# Mutating a minibinder against an archaeal acetyltransferase

The starting design was a helical minibinder of 65 residues, and its target was ribosomal protein S18-alanine N-acetyltransferase from Candidatus Bathyarchaeota archaeon. All structures and binding effects described here were computed, not measured.

Target sequence: MEFRIRRATFEDLNSLVEIEAECFTDEAFTKNQLEYCLKSSDFVSLVALVDEKIVGFIIGSIEILGNETAGHVYTLDIMKEYRKKGFGGKLLDSFESILVEKGVRTVYLEVRVDNIPARRLYSKHGYRPFKTLKDYYEPKVDAVMLRKFLRP

Starting binder sequence: EETHYEEFLKKFIKLLKENGLNLSKEDKKEIKKEFRKLYYRMPTSDGSLLYAFMKIMIDEYKERK

Here is the predicted structure of the unmutated complex.
Amino acid sequence: MEFRIRRATFEDLNSLVEIEAECFTDEAFTKNQLEYCLKSSDFVSLVALVDEKIVGFIIGSIEILGNETAGHVYTLDIMKEYRKKGFGGKLLDSFESILVEKGVRTVYLEVRVDNIPARRLYSKHGYRPFKTLKDYYEPKVDAVMLRKFLRP
Amino acid sequence: EETHYEEFLKKFIKLLKENGLNLSKEDKKEIKKEFRKLYYRMPTSDGSLLYAFMKIMIDEYKERK
């Protein structure tokens, strides 16, 4: 079983659509939205492969906030049968390495307060709570904004 | 006392009107559900990327109607 990570390409689009639908169902990004991410230089998109099969991906961006350039993780998707094998962490590490190469030193993301598996993953990779966002997703569903400072 | 969600929903509805879309009551209900799904996935403080995805969603809606 060979594992590798590479930049996503437009030819990966249908695979990403399938994985996204499995992970998020009715809240999945549309094909056109994923295509935009693959074509736009504002996004950094990576795929994880096992024996040349795409089993997961990460999409994030580099954003300018005032005088600071920061990364933002939008989604980290792993096919159900490939979860809990460290692939999410490896995608995250590769994404962060690209950001470091581009001079980015801070990464942000938002996660539901009740998504314990995702919060555990991010905590293990050095993401720390930065801000609680009350009623962020719904009137009664909070989000936690997490932040990581990257080292060159 | 307008929430960040309500602010961006207003911007989205304004953008629909600017693109010549006059929505029925049922269409408004449907499109608000779709906007909420998008907002759930892209809650950024910047808002600029959310705005790009709003435009994509409008184009998709035009193709369905």

The binder sat on the target through its second helix, its third helix and the loop between them. From the second helix, Arg41 formed a salt bridge with target Glu20, while Met42 rested against target Phe29 and Tyr74. From the third, Leu49, Ala52, Phe53 and Ile56 covered a largely aromatic surface that included target Tyr36 and Phe43. This design was the first running best.

## Round 1

Mutating binder threonine 44 to serine left predicted affinity essentially unchanged, and threonine stayed. In the loop, threonine had only grazed the target, whereas serine hydrogen-bonded to target Glu110 and Tyr136. The added bonds brought no evident advantage.

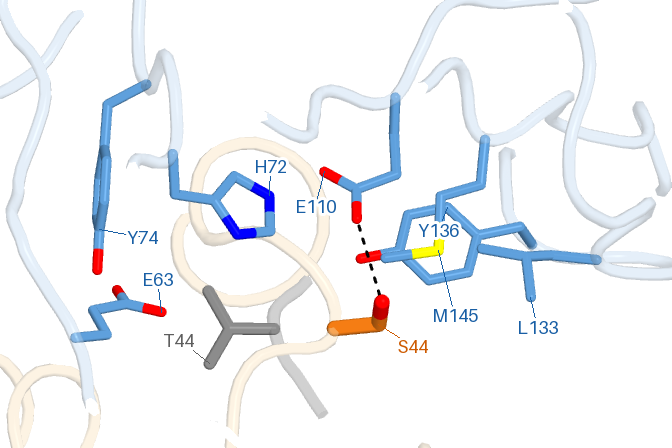
Thr44 to serine near target Glu110 and Tyr136, with the old side chain gray, the new one orange and target residues blue. Throughout, dashed lines are the polar contacts of just the one model drawn; some don't hold up in repeat predictions, and the text doesn't count them.

## Round 2

With binder tyrosine 40 changed to threonine and glutamate 60 to leucine, predicted affinity fell sharply, and both were discarded. Tyr40 had leaned on target Tyr137, and Glu60 had hydrogen-bonded to target Thr30 and Asn32. The variant could not be placed reliably. Losing either the ring or the polar group might have been responsible.

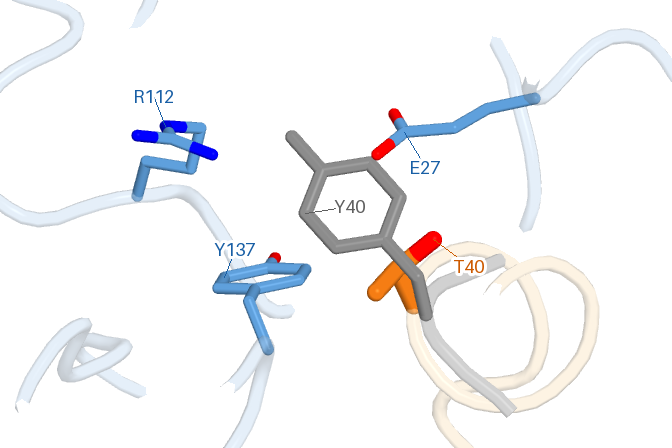
Tyr40 to threonine, with target Glu27, Arg112 and Tyr137.

## Round 3

Changing binder aspartate 46 to glutamate and lysine 55 to glutamine was expected to help, and the pair entered the running best. Asp46 had held its negative charge close to target Glu63. The longer glutamate made no persistent contact in this model, perhaps easing repulsion, and binder Thr44 gained a hydrogen bond to target Glu110. Position 55 had no lasting contact either way, but its contribution could not be separated.

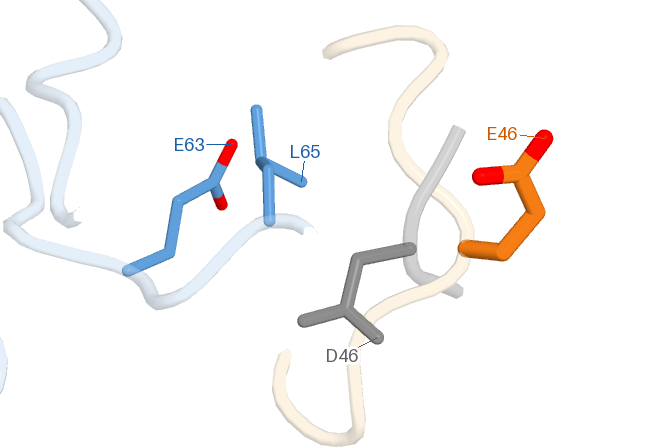
Asp46 to glutamate, with target Glu63 and Leu65.

## Round 4

Binder isoleucine 56 to leucine, together with glutamate 60 to arginine, was expected to hurt badly, so neither was kept. Both sat on the third helix, Ile56 against target Asn32, Gln33 and Tyr36, and Glu60 bonded to target Thr30 and Asn32. No dependable binding geometry emerged. Arginine reversed the charge and could not accept hydrogen bonds as glutamate did, a possible cause.

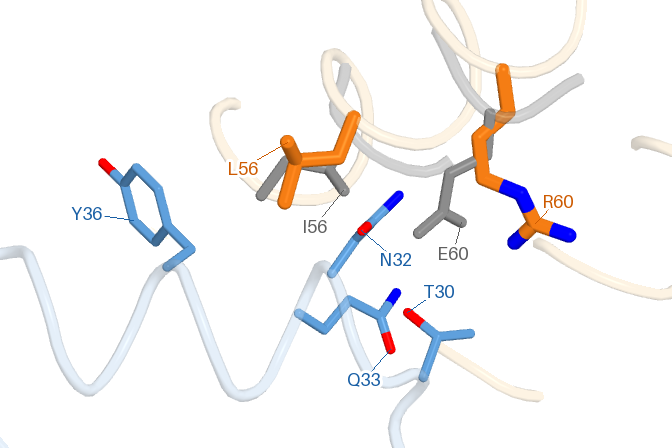
Ile56 to leucine and Glu60 to arginine, with target Thr30, Asn32, Gln33 and Tyr36.

## Round 5

Predicted affinity fell when binder histidine 4 became lysine, and histidine was retained. Both residues reached from the first helix to target Tyr136, and binder Pro43 even gained a backbone hydrogen bond to that tyrosine. The contacts did not explain the decline.

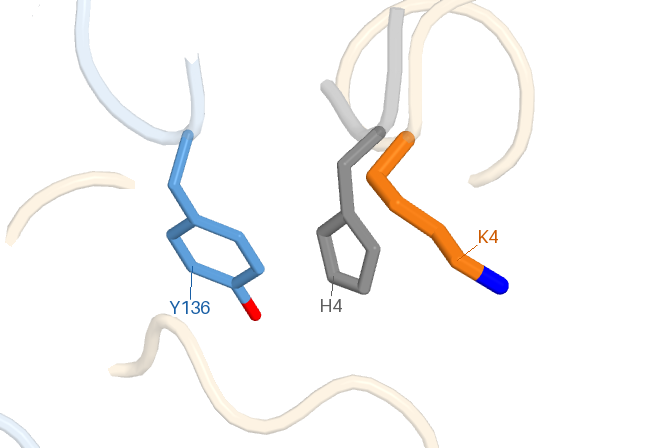
His4 to lysine beside target Tyr136.

## Round 6

Mutating binder proline 43 to glycine raised predicted affinity, giving a new running best. Proline had by then been lying against target His72 and Tyr74. Glycine instead made a backbone hydrogen bond to target Tyr136, as did binder Tyr39, and binder Ser45 settled against target Tyr74. Small and flexible, glycine probably let the loop fit more closely.

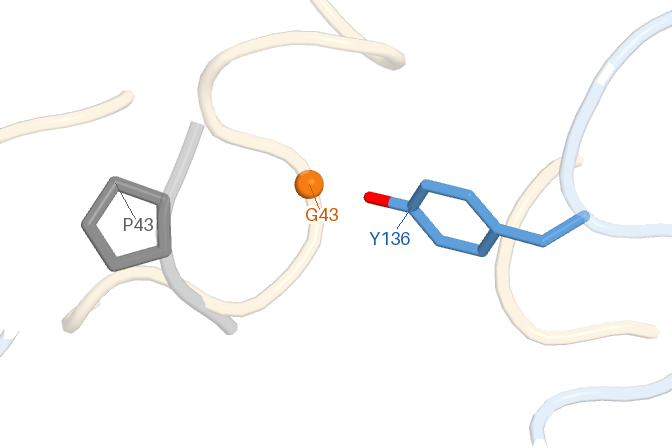
Pro43 to glycine near target Tyr136, with the old binder laid onto the new pose.

## Round 7

Binder serine 45 to aspartate was expected to hurt and was dropped. Aspartate turned serine's contact with target Tyr74 into a hydrogen bond, but brought a negative charge near target Glu63. Binder Arg36 and Tyr40 also lost bonds to target Glu138. Repulsion plausibly outweighed the new bond.

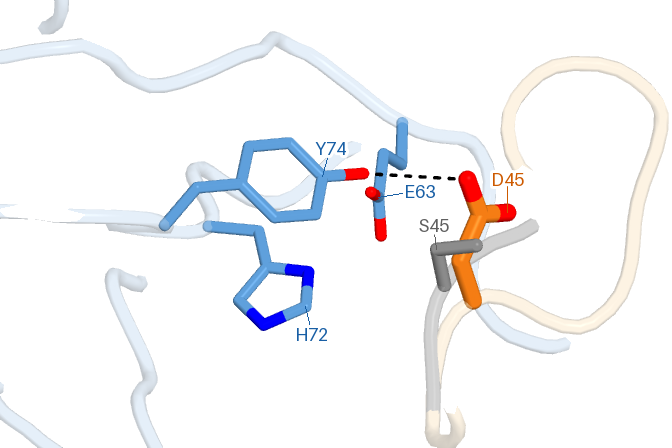
Ser45 to aspartate, with target Glu63, His72 and Tyr74.

## Round 8

A steep fall in predicted affinity followed the mutation of binder methionine 42 to phenylalanine and isoleucine 56 to alanine. The pair was rejected, and its placement on the target was uncertain. A rigid ring may have crowded target Phe29 and Tyr74 where methionine had fitted, or alanine may have left a gap beside target Tyr36.

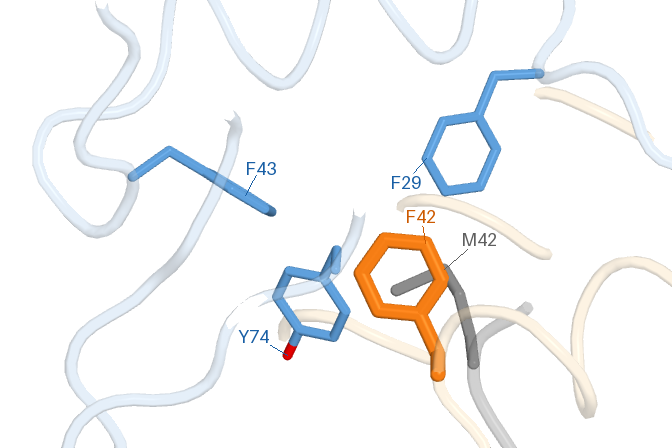
Met42 to phenylalanine, with target Phe29, Phe43 and Tyr74.

## Round 9

Replacing binder arginine 41 with lysine lowered predicted affinity greatly, so arginine stayed. Lysine preserved the salt bridge to target Glu20 and the bond to the backbone of target Glu27, but lost the hydrogen bond to target Thr75 and contact with target Phe24. Binder Met42 also left target Phe29. Charge alone seemed insufficient: arginine's flat guanidinium group can bond in several directions while lying against aromatic rings.

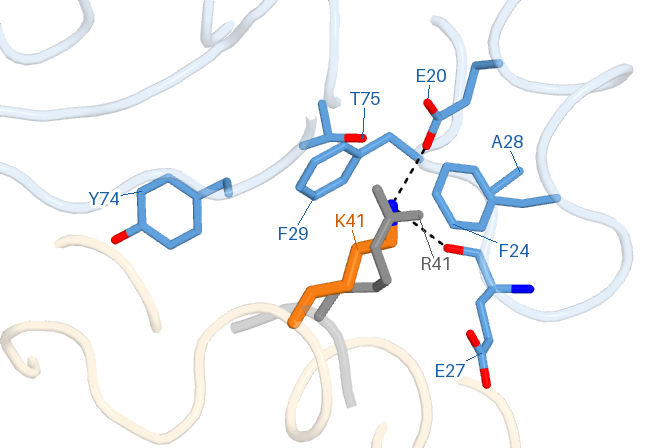
Arg41 to lysine, with target Glu20, Phe24, Glu27, Phe29 and Thr75.

## Round 10

Binder tyrosine 39 to glutamine was expected to hurt severely and was not adopted. Glutamine kept the backbone hydrogen bond to target Tyr136 and added another bond, but gave up the ring's close packing against that residue. Binder Arg36 and Tyr40 lost bonds to target Glu138 as well. An aromatic surface appeared more valuable here than extra polarity.

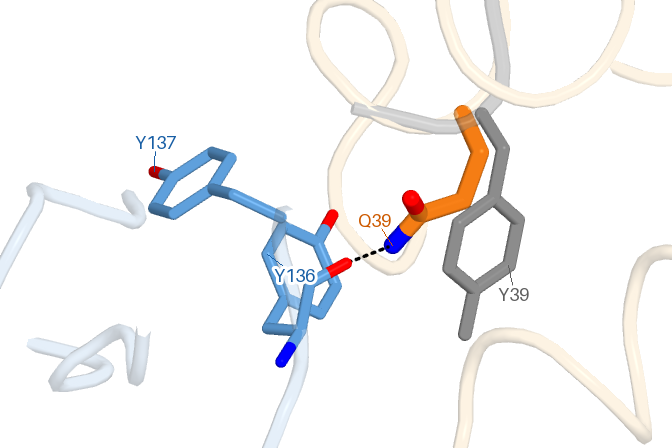
Tyr39 to glutamine, with target Tyr136 and Tyr137.

## Round 11

When binder glutamate 46 reverted to aspartate and phenylalanine 53 became leucine, predicted affinity fell, and the running best stood. Phe53 had touched target Phe29, Gln33, Tyr36, Cys37 and Phe43, whereas leucine reached only Tyr36. Asp46 made a backbone hydrogen bond to target Glu63 but restored the close approach of like charges. Poorer filling, repulsion or both could have been the cause.

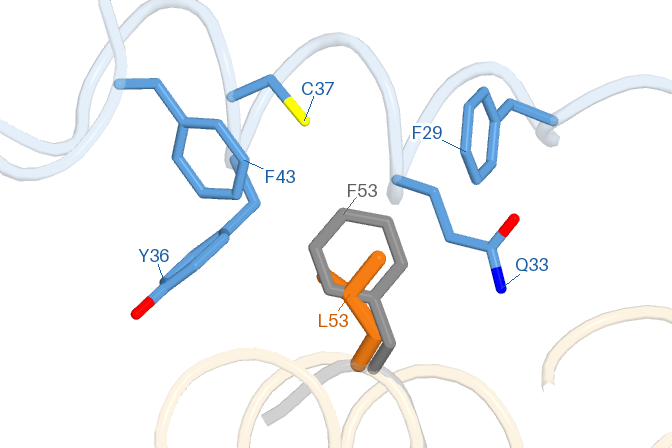
Phe53 to leucine, with target Phe29, Gln33, Tyr36, Cys37 and Phe43.

## Round 12

Mutating binder arginine 36 to glutamate reduced predicted affinity, and arginine remained. The salt bridge from the second helix to target Glu138 disappeared, as did binder Tyr40's bond to that residue's backbone. An acid was probably a poor neighbor for this acidic target loop.

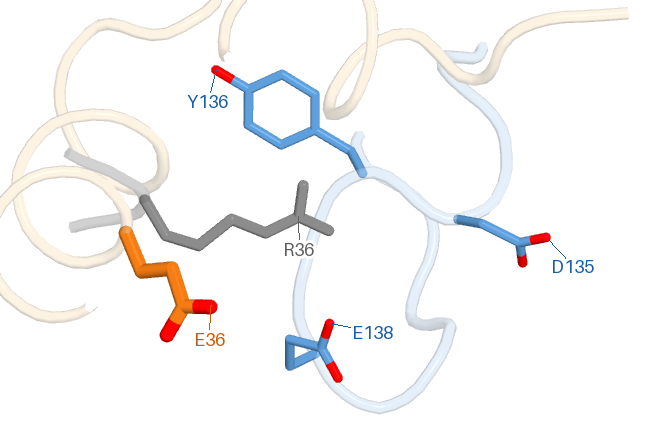
Arg36 to glutamate, with target Asp135, Tyr136 and Glu138.

## Round 13

Binder lysine 37 to arginine, paired with isoleucine 56 to leucine, was expected to hurt, and both were set aside. Position 37 shifted from target Asp26 to Glu27, while leucine kept target Gln33 and Tyr36 but lost Asn32. Neither mutation could be blamed individually. Leucine did allow a defined pose here, suggesting that Arg60 had contributed to the loss of one in round 4.

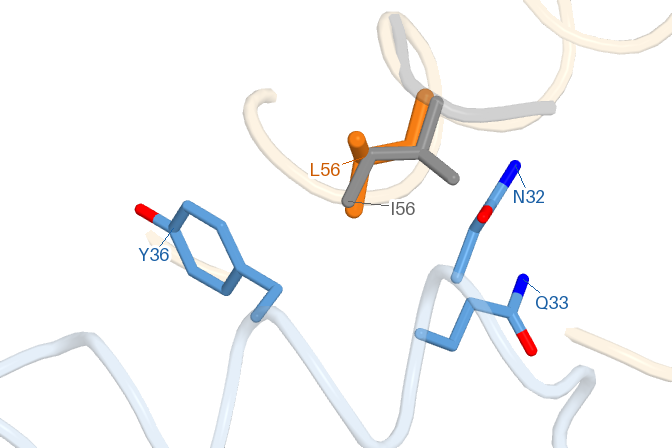
Ile56 to leucine, with target Asn32, Gln33 and Tyr36.

## Round 14

Binder lysine 37 to tyrosine made no clear difference to predicted affinity, and lysine was kept. Lysine had rested against target Asp26, and tyrosine covered both Asp26 and Glu27. Despite these acidic neighbors, a positive charge seemed dispensable here.

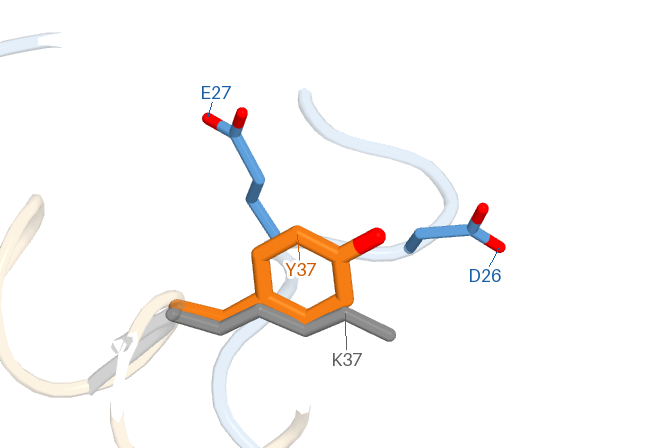
Lys37 to tyrosine, with target Asp26 and Glu27.

## Round 15

Predicted affinity rose with binder tyrosine 40 mutated to histidine, which joined the running best. Tyrosine had lain against target Glu27, Tyr137 and Glu138, hydrogen-bonding to Glu138. Histidine stayed against Glu27 and Tyr137 and bonded instead to Glu27 and the Tyr137 backbone. Its compact, polar ring apparently suited this space, even though binder Arg36 lost its salt bridge to target Glu138.

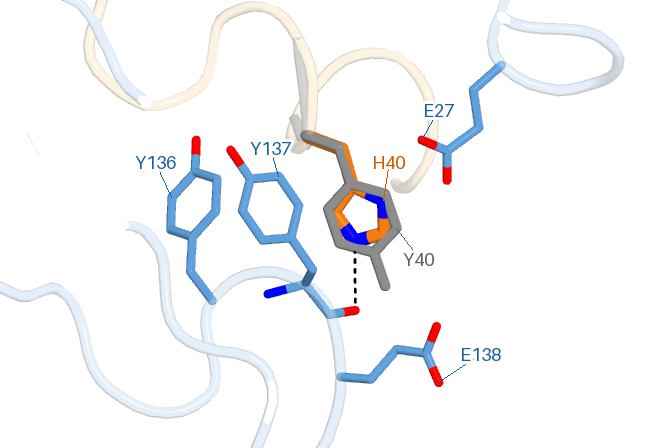
Tyr40 to histidine, with target Glu27, Tyr136, Tyr137 and Glu138.

## Round 16

Changing binder glycine 43 to methionine was expected to hurt greatly, and glycine stayed. Methionine touched target Glu110, Tyr136 and Tyr137, but the backbone hydrogen bonds from binder positions 39 and 43 to Tyr136 vanished. As with proline, a side chain here seemed to obstruct the loop's closer fit.

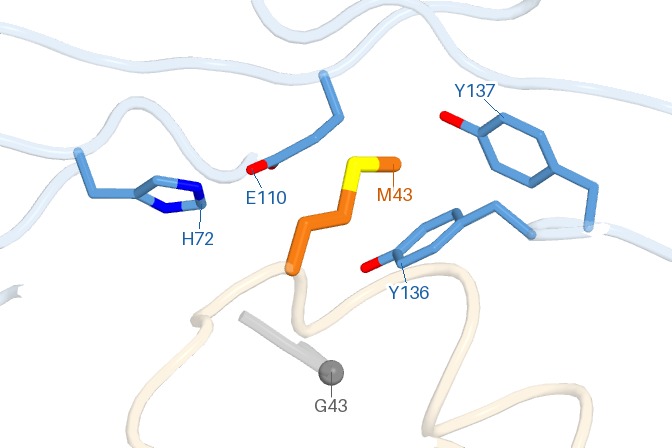
Gly43 to methionine, with target His72, Glu110, Tyr136 and Tyr137, and the old binder laid onto the new pose.

## The overall best design

The best design came from round 15 and carried His40, Gly43, Glu46 and Gln55. Its predicted affinity was far above that of the starting design, and its interface was modelled with confidence.

Final binder sequence: EETHYEEFLKKFIKLLKENGLNLSKEDKKEIKKEFRKLYHRMGTSEGSLLYAFMQIMIDEYKERK

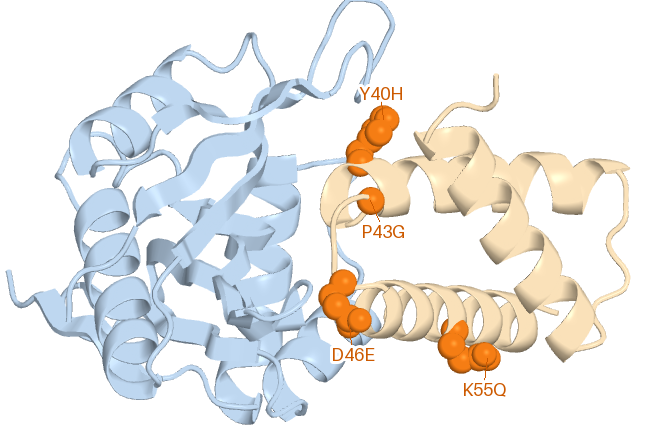
The whole final complex, with the target pale blue, the binder pale orange and side chains that differ from the start as orange spheres.

## What this target wanted from a binder

On the binder's second helix, the predictions favored arginine at 41 to link target Glu20, Phe24 and Thr75, tyrosine at 39 against target Tyr136, and histidine at 40 between target Glu27 and Tyr137. Position 37 accepted lysine or tyrosine. Glutamate at 36 was disfavored, although the salt bridge there proved expendable.

In the binder's loop, they favored glycine at 43, leaving the backbone free to bond to target Tyr136, and a small hydroxyl side chain at 44. Aspartate near target Glu63 was best avoided at 45, and possibly at 46.

The favored designs also kept hydrophobic Met42, Phe53 and Ile56 against the target's aromatic surface, and Glu60 bonded to target Thr30 and Asn32, though these binder residues were only ever mutated alongside others. Overall, the predictions warned against trading a well-seated ring, guanidinium group or backbone fit merely for additional contacts.